The target is a DUF910 family protein from Latilactobacillus.

Target sequence: MRTLYDVQQLLKQFGVYVHVGKRLWDIELTSIELRHVYDAGLIDGKVYRDAKMVLVHEHRLEEKQTFNHELLEEKFK

Starting minibinder sequence: QSEKEEALEALDELEEIFEDEPTMLKYVKLVKKLVKKSSDEAVDKLIAAIIAIADYDEYYEDPEKAIKNIEEAIDKAFQ

In silico complex, binder last:
């Protein structure tokens, strides 16, 4: 399991579909729903840890990309 | 890859995330040390501690609850 897509495929197995239309918000909502699935006992702690770390990683990369884009746009005026 | 290696990979990323957060970094390093000393079977007892750290969004909204959850998960690993 390596990407946001992989975690979303995991959640689809439980009838959970996440698509808001902004990647950062999709990651954040996916993290919330992943916790619900874990709390419901549908996945074990090893699966939850692996999926959560994917989302943490993707969120961190997406934040860096968003921040850098905004900074560059401000400087090119 | 072994459960121990997977746990250490997660903790390495958490260590990078919390490099500027001394309180959280302390817990990451403690759990990492415990995982390194543990057998694969004992690592299963530390998964809840790794999860509690990985749920760091609770830390930003309620840092006392986040720390309490981490400490409880660590304590349970030794019971």
């Amino acid at each position: 399991m390596r990407t946001l897509y992989d975690v979303q495929q995991l959640l689809k197995q439980f009838g959970v579909y996440v698509h808001v239309g902004k990647r950062l918000w999709d990651i954040e909502l996916t993290s919330i729903e992943l916790r619900h699935v874990y709390d419901a006992g549908l996945i074990d702690g090893k699966v939850y840890r692996d999926a959560k770390m994917v989302l943490v990683h993707e969120h961190r990369l997406e934040e860096k990309q968003t921040f850098n884009h905004e900074l560059l746009e401000e400087k090119f005026k | 890859q072994s459960e121990k290696e997977e746990a250490l990979e997660a903790l390495d990323e958490l260590e990078e995330i919390f490099e500027d957060e001394p309180t959280m970094l302390k817990y990451v390093k403690l759990v990492k040390k415990l995982v390194k000393k543990s057998s694969d079977e004992a690592v299963d007892k530390l998964i809840a501690a790794i999860i509690a750290i990985a749920d760091y969004d609770e830390y930003y909204e309620d840092p006392e609850k986040a720390i309490k959850n981490i400490e409880e998960a660590i304590d349970k690993a030794f019971q």

All structures and binding effects described here are computed predictions, and none has been measured.

The mutation E3D, in helix 1 of the binder, is predicted to boost binding. The original glutamate rests against target K46 but forms its salt bridge with target R49. Aspartate, shorter by a methylene, both touches K46 and pairs with it, which suggests that the shorter acid is better placed for this lysine. The variant becomes the current lead.

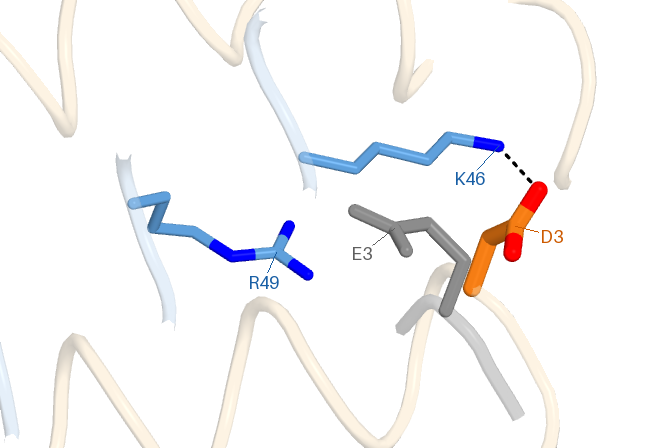
E3D beside target K46 and R49, with the old side chain in gray, the new one in orange and target residues in blue. These views use one predicted model apiece and draw its polar contacts as dashes; a bond that most other predictions lack is treated as absent in the text.

With A10I, predicted affinity falls steeply. In the current lead, this helix 1 alanine fits against target R49 and M53, whereas the isoleucine variant cannot be placed reliably on the target. The likely reason is that a space suited to a methyl group cannot take a branched side chain. Alanine stays.

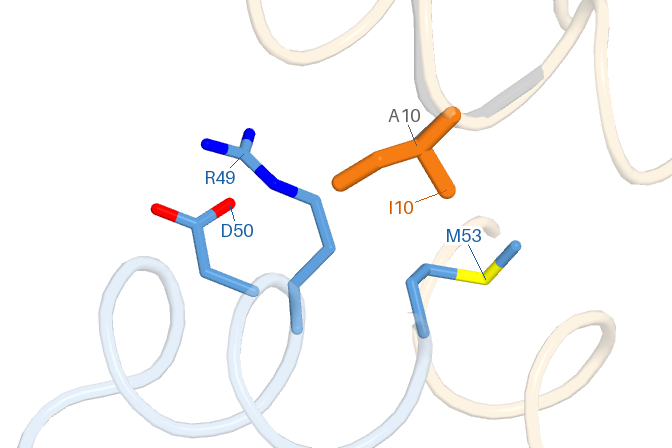
A10I laid onto the earlier design's pose, near target R49, D50 and M53.

L14Y/D55Y ranks far worse and is dropped. Binder L14 lies against target M53, while D55, in helix 3, forms salt bridges with target R35 and K52 and a hydrogen bond to Y48. The variant has no dependable bound structure. Both tyrosines add bulk and one removes a paired charge, so either could be responsible.

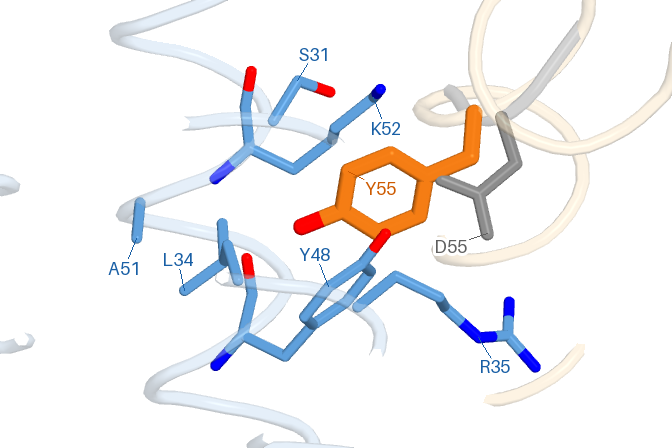
D55Y laid onto the earlier design's pose, among target residues including R35, Y48 and K52.

A10L/I51L is expected to hurt greatly, and the current lead stands. Position 10 again receives a large side chain where alanine meets target R49 and M53. In helix 3, leucine changes the branching of a residue nestled among target Y38, G45, Y48 and R49. No convincing complex results. Crowding at position 10 would agree with A10I, although I51L may contribute.

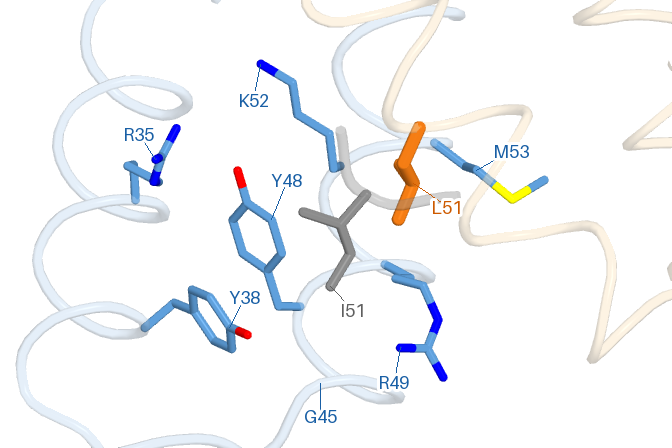
I51L with surrounding target residues, including Y38, G45, Y48 and R49.

E13Q/I47N is predicted to diminish binding. In helix 1, Q13 still touches target M53 but loses the glutamate's hydrogen bond to H57. In helix 3, N47 trades isoleucine's contact with target G45 and K46 for a hydrogen bond to R49. Binder D44 also loses its salt bridge to target K46, while binder E58 gains polar links to target S31 and K52. The gains apparently fail to cover the losses, and neither mutation is kept.

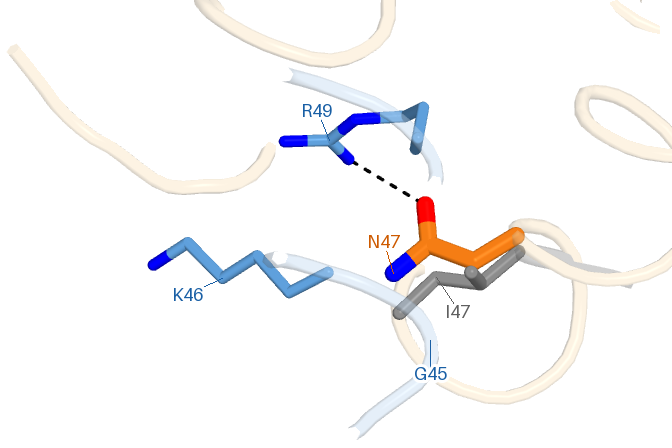
I47N beside target G45, K46 and R49.

I47L alone leaves predicted affinity about the same. Leucine preserves the contact with target G45 and K46 and also reaches R49. Either aliphatic residue seems able to cover the glycine and the neighbouring lysine's hydrocarbon stem, and the extra reach brings no clear benefit. The current lead retains isoleucine.

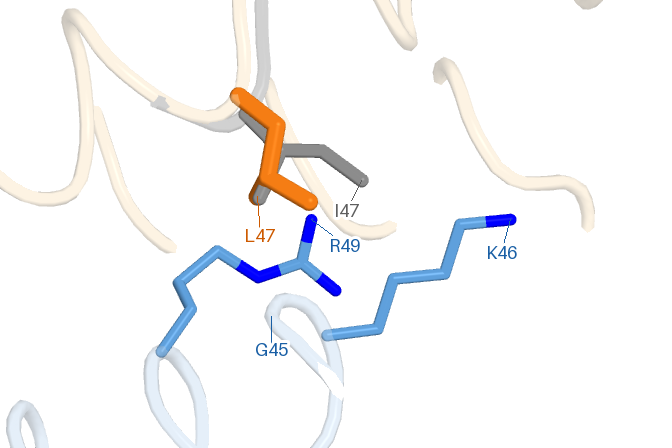
I47L beside target G45, K46 and R49.

With F18Y/I47L, predicted affinity rises, and both mutations enter the current lead. L47 again meets target G45, K46 and R49. Since that change was neutral alone, the gain points to F18Y in helix 1, at least in the company of leucine. Yet neither ring at position 18 holds a consistent contact with the target here, so direct contacts do not explain the result. Binder E58 gains a hydrogen bond to target S31 and a salt bridge to K52, suggesting an indirect effect.

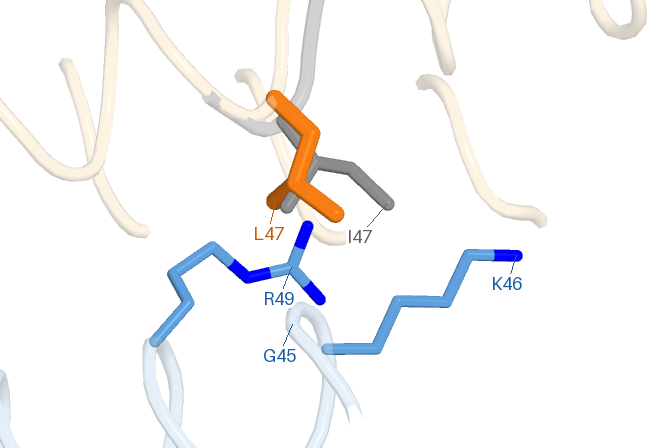
I47L within F18Y/I47L, with target G45, K46 and R49.

I17G/E58W ranks about level with the current lead and is not adopted. Glycine in helix 1 gives up isoleucine's packing against target V56 and R60, only grazing the arginine. Tryptophan in helix 3 exchanges polar links to target S31 and K52 for contact with I32 and R35, and binder E13 gains a salt bridge to target R60. These gains and losses may offset each other.

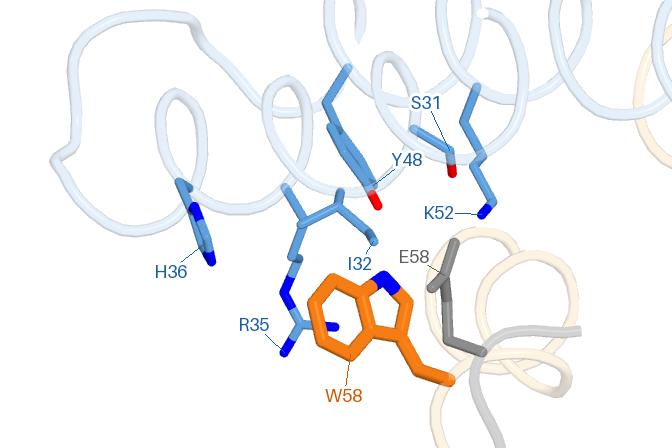
E58W among target residues including S31, I32, R35 and K52.

I17E/I51V is predicted to diminish binding sharply. E17 still touches target V56 but no longer rests against R60, despite their opposite charges. The smaller V51 keeps target Y38 and Y48 but loses G45, while binder A10 picks up target R49. Because position 17 tolerated glycine alongside E58W, the cost may come from the new charge or the thinner packing at 51 more than from losing I17. Both isoleucines remain.

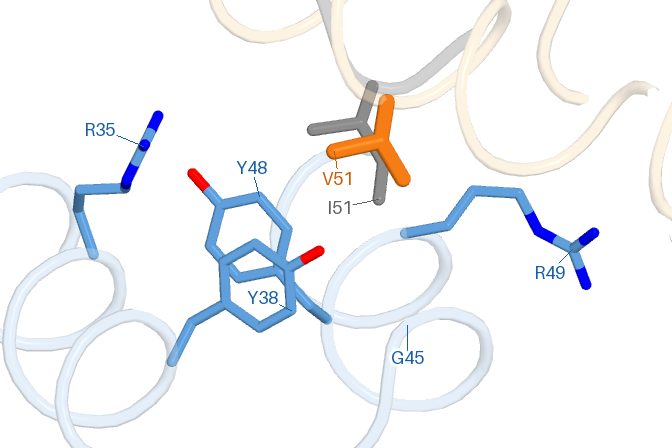
I51V with target R35, Y38, G45, Y48 and R49.

L14F/D55Q is expected to help, and it becomes the current lead. Phenylalanine keeps leucine's contact with target M53, offering an aromatic face of the kind methionine often favors. Glutamine retains the hydrogen bond to target Y48 but gives up the salt bridge to R35. Elsewhere, binder D3, A10 and I17 gain packing against target K46, R49 and H57, respectively, while binder A10, E13 and I51 lose it against target M53, H57 and Y38. The interface appears to settle differently, and neither mutation can be credited alone.

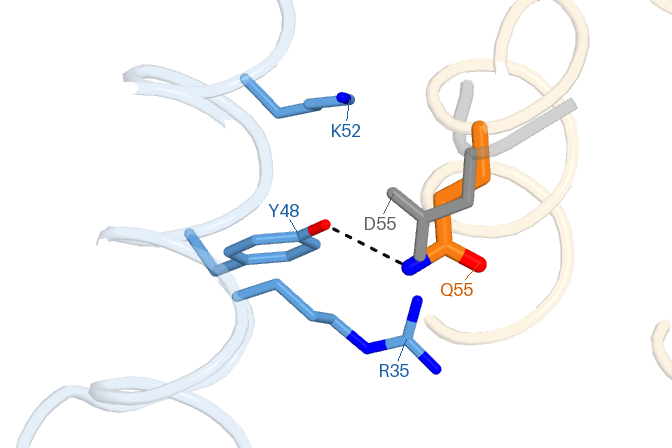
D55Q beside target R35, Y48 and K52.

Under F14D/L47G, predicted affinity falls a long way, so the pair is discarded. Aspartate puts a charge where phenylalanine met target M53, and glycine removes the side chain that covered target G45, K46 and R49. The prediction settles on no reliable binding mode, plausibly because both contacting helices lose nonpolar surface. Glycine may also loosen helix 3.

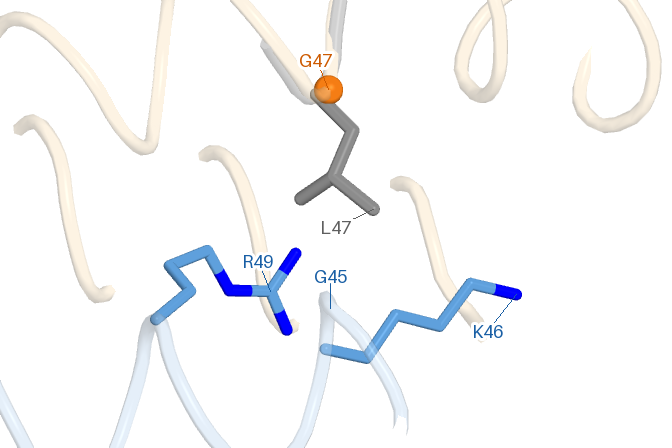
L47G laid onto the earlier design's pose, near target G45, K46 and R49.

D3I/Q55D ranks far worse than the current lead and is set aside. Isoleucine cannot replace the aspartate's salt bridge to target K46 and scarcely reaches that residue. D55 regains target R35 and keeps the hydrogen bond to Y48, but binder E58 loses its own bridge to R35, and binder I17 leaves target V56. Binder E6 is no longer close to the like-charged target D50, a relief that seems insufficient. The lost charge pair at position 3 is a plausible cause, though it is not isolated here.

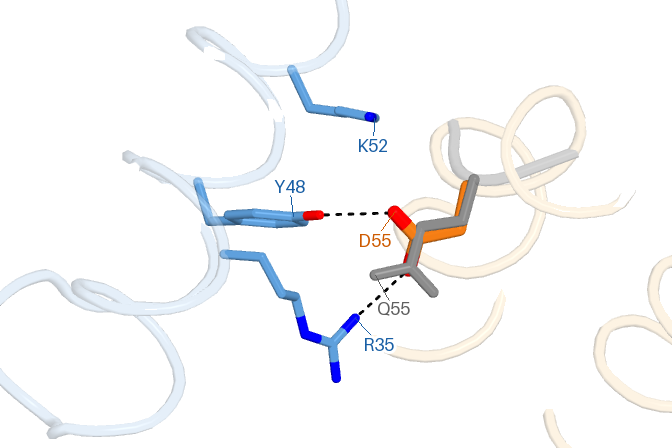
Q55D beside target R35, Y48 and K52.

The single mutation D44A is expected to hurt severely. This helix 3 aspartate forms a salt bridge with target K46, the lysine also engaged by binder D3. With alanine, no trustworthy complex is predicted. The loss belongs to position 44 alone and probably reflects the missing charge pair, so aspartate is retained.

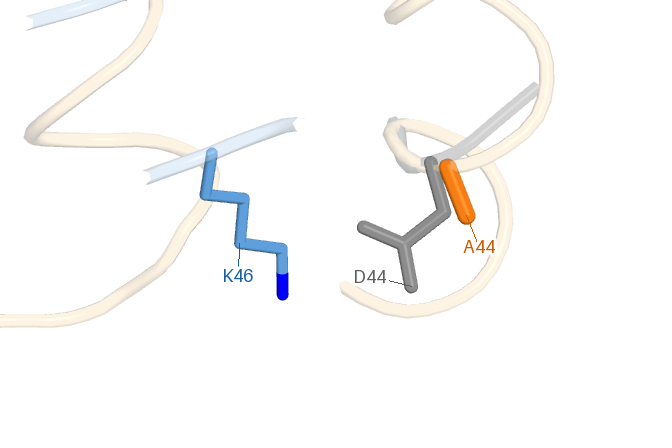
D44A laid onto the earlier design's pose, next to target K46.

F14V/I51W is predicted to diminish binding greatly and is not carried forward. Valine offers less reach toward target M53 than phenylalanine, while tryptophan brings a large, rigid ring to the spot where isoleucine fits against target G45 and Y48. The binder's placement becomes uncertain. A gap at one site, crowding at the other, or both could account for this.

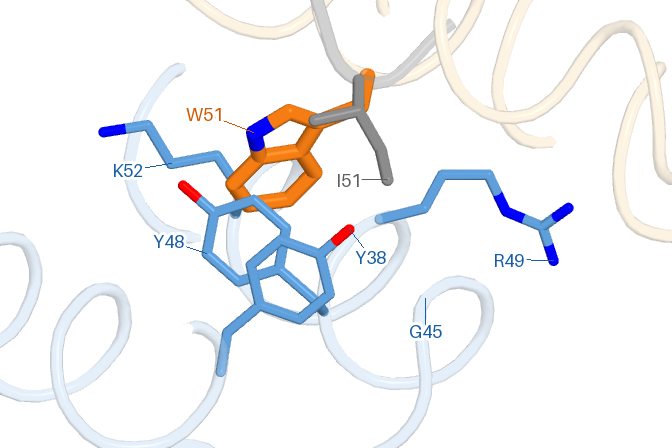
I51W laid onto the earlier design's pose, with target Y38, G45, Y48, R49 and K52.

For D3N/D57S, predicted affinity falls sharply, leaving the current lead in place. Asparagine has nearly the shape of aspartate but makes a hydrogen bond to target K46 in place of a salt bridge. In helix 3, serine loses the bridge from D57 to target R60 and merely brushes K52 and V56. Although binder E6 again parts from target D50, neutralizing acids at opposite ends of the interface appears costly.

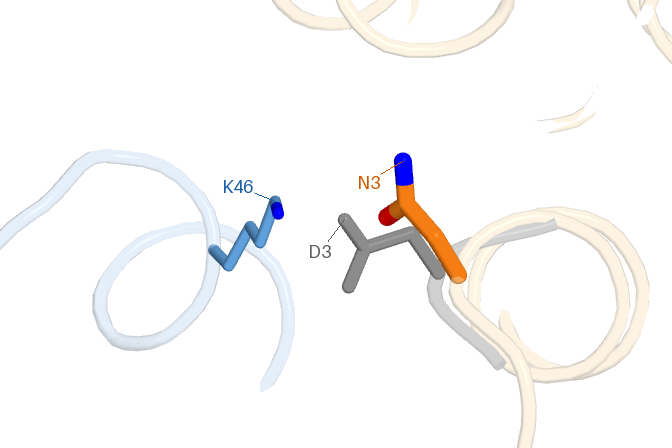
D3N next to target K46.

E13V ranks worse, and glutamate stays. In the current lead, E13 leans against target M53, whereas valine finds no lasting contact. The binder shifts on the target, and its D3 loses packing against target K46. Glutamate's length may matter here, since even a charged side chain can pack through its methylene groups.

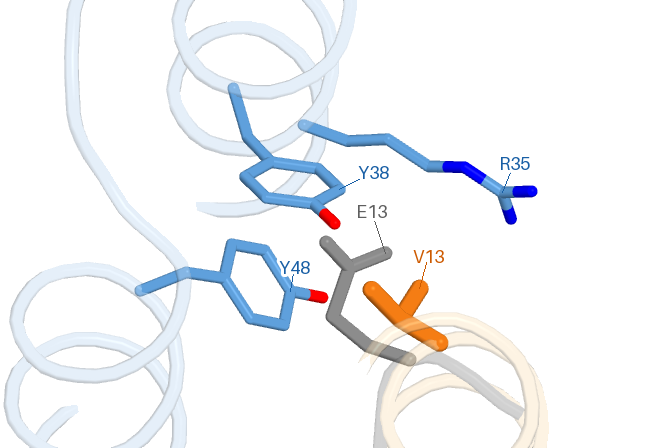
E13V with the old binder laid onto the new pose, showing target R35, Y38 and Y48.

L47V/E58Q is expected to hurt a great deal and is rejected. Valine shortens the side chain that spans target G45, K46 and R49, and glutamine removes the charge that pairs with target R35 and K52. With no credible bound arrangement to inspect, reduced packing and lost electrostatic attraction both remain possible explanations.

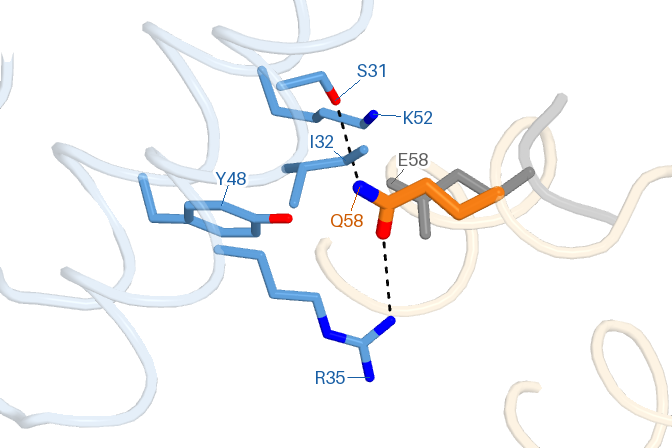
E58Q with target S31, I32, R35, Y48 and K52.

L47I/D57S ranks far worse, and the current lead is unchanged. Isoleucine keeps target G45 and K46 but loses R49, and binder I51 regains target Y38. Serine forfeits the salt bridge to target R60 and only skims V56. Isoleucine and leucine were about equivalent at position 47 in an earlier background, so D57S is the likelier cause, in agreement with D3N/D57S.

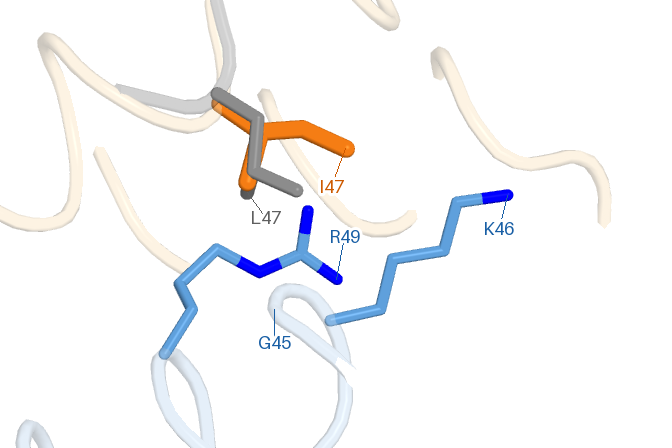
L47I beside target G45, K46 and R49.

The best design overall carries E3D/L14F/F18Y/I47L/D55Q. It ranks far better than the start, and its interface is predicted with confidence.

Final sequence: QSDKEEALEALDEFEEIYEDEPTMLKYVKLVKKLVKKSSDEAVDKLLAAIIAIAQYDEYYEDPEKAIKNIEEAIDKAFQ

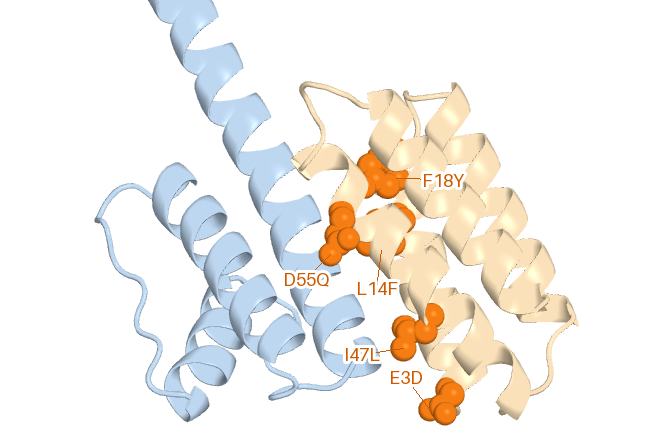
The whole final complex, with the target in pale blue, the binder in pale orange and the side chains that differ from the start as orange spheres.

Against this helical site, the predictions favor a binder that surrounds a closely fitted nonpolar centre with acids facing the target's lysines and arginines. Binder D3 and D44 pair with target K46, binder E6 with target R49, binder D57 and the loop residue E21 with target R60, and binder E58 with target R35 and K52. The evidence is most direct for aspartate at 44 and for aspartate over glutamate at 3, with strong indirect support for aspartate at 57.

In the centre, the favored binder has a small alanine at 10 against target R49, with a long glutamate at 13 and phenylalanine at 14 against target M53. Leucine or isoleucine at 47 covers target G45 and K46, and isoleucine at 51 fits target G45 and Y48, while binder I50 and A54 meet target R49 and K52, respectively. Toward the edges, binder I17 lies along target V56, H57 and R60, binder Y18 reaches target R60 in the final model, and glutamine at 55 supplies a hydrogen bond to target Y48.

The predictions disfavor bulk at binder position 10, valine at 13 and removal of the acids at 3, 44 and 57. Short side chains at 14 or 47, tyrosines at 14 and 55, and replacements for I51 also fare poorly, though those warnings, like the ones against neutralizing 3 and 57, rest on paired mutations.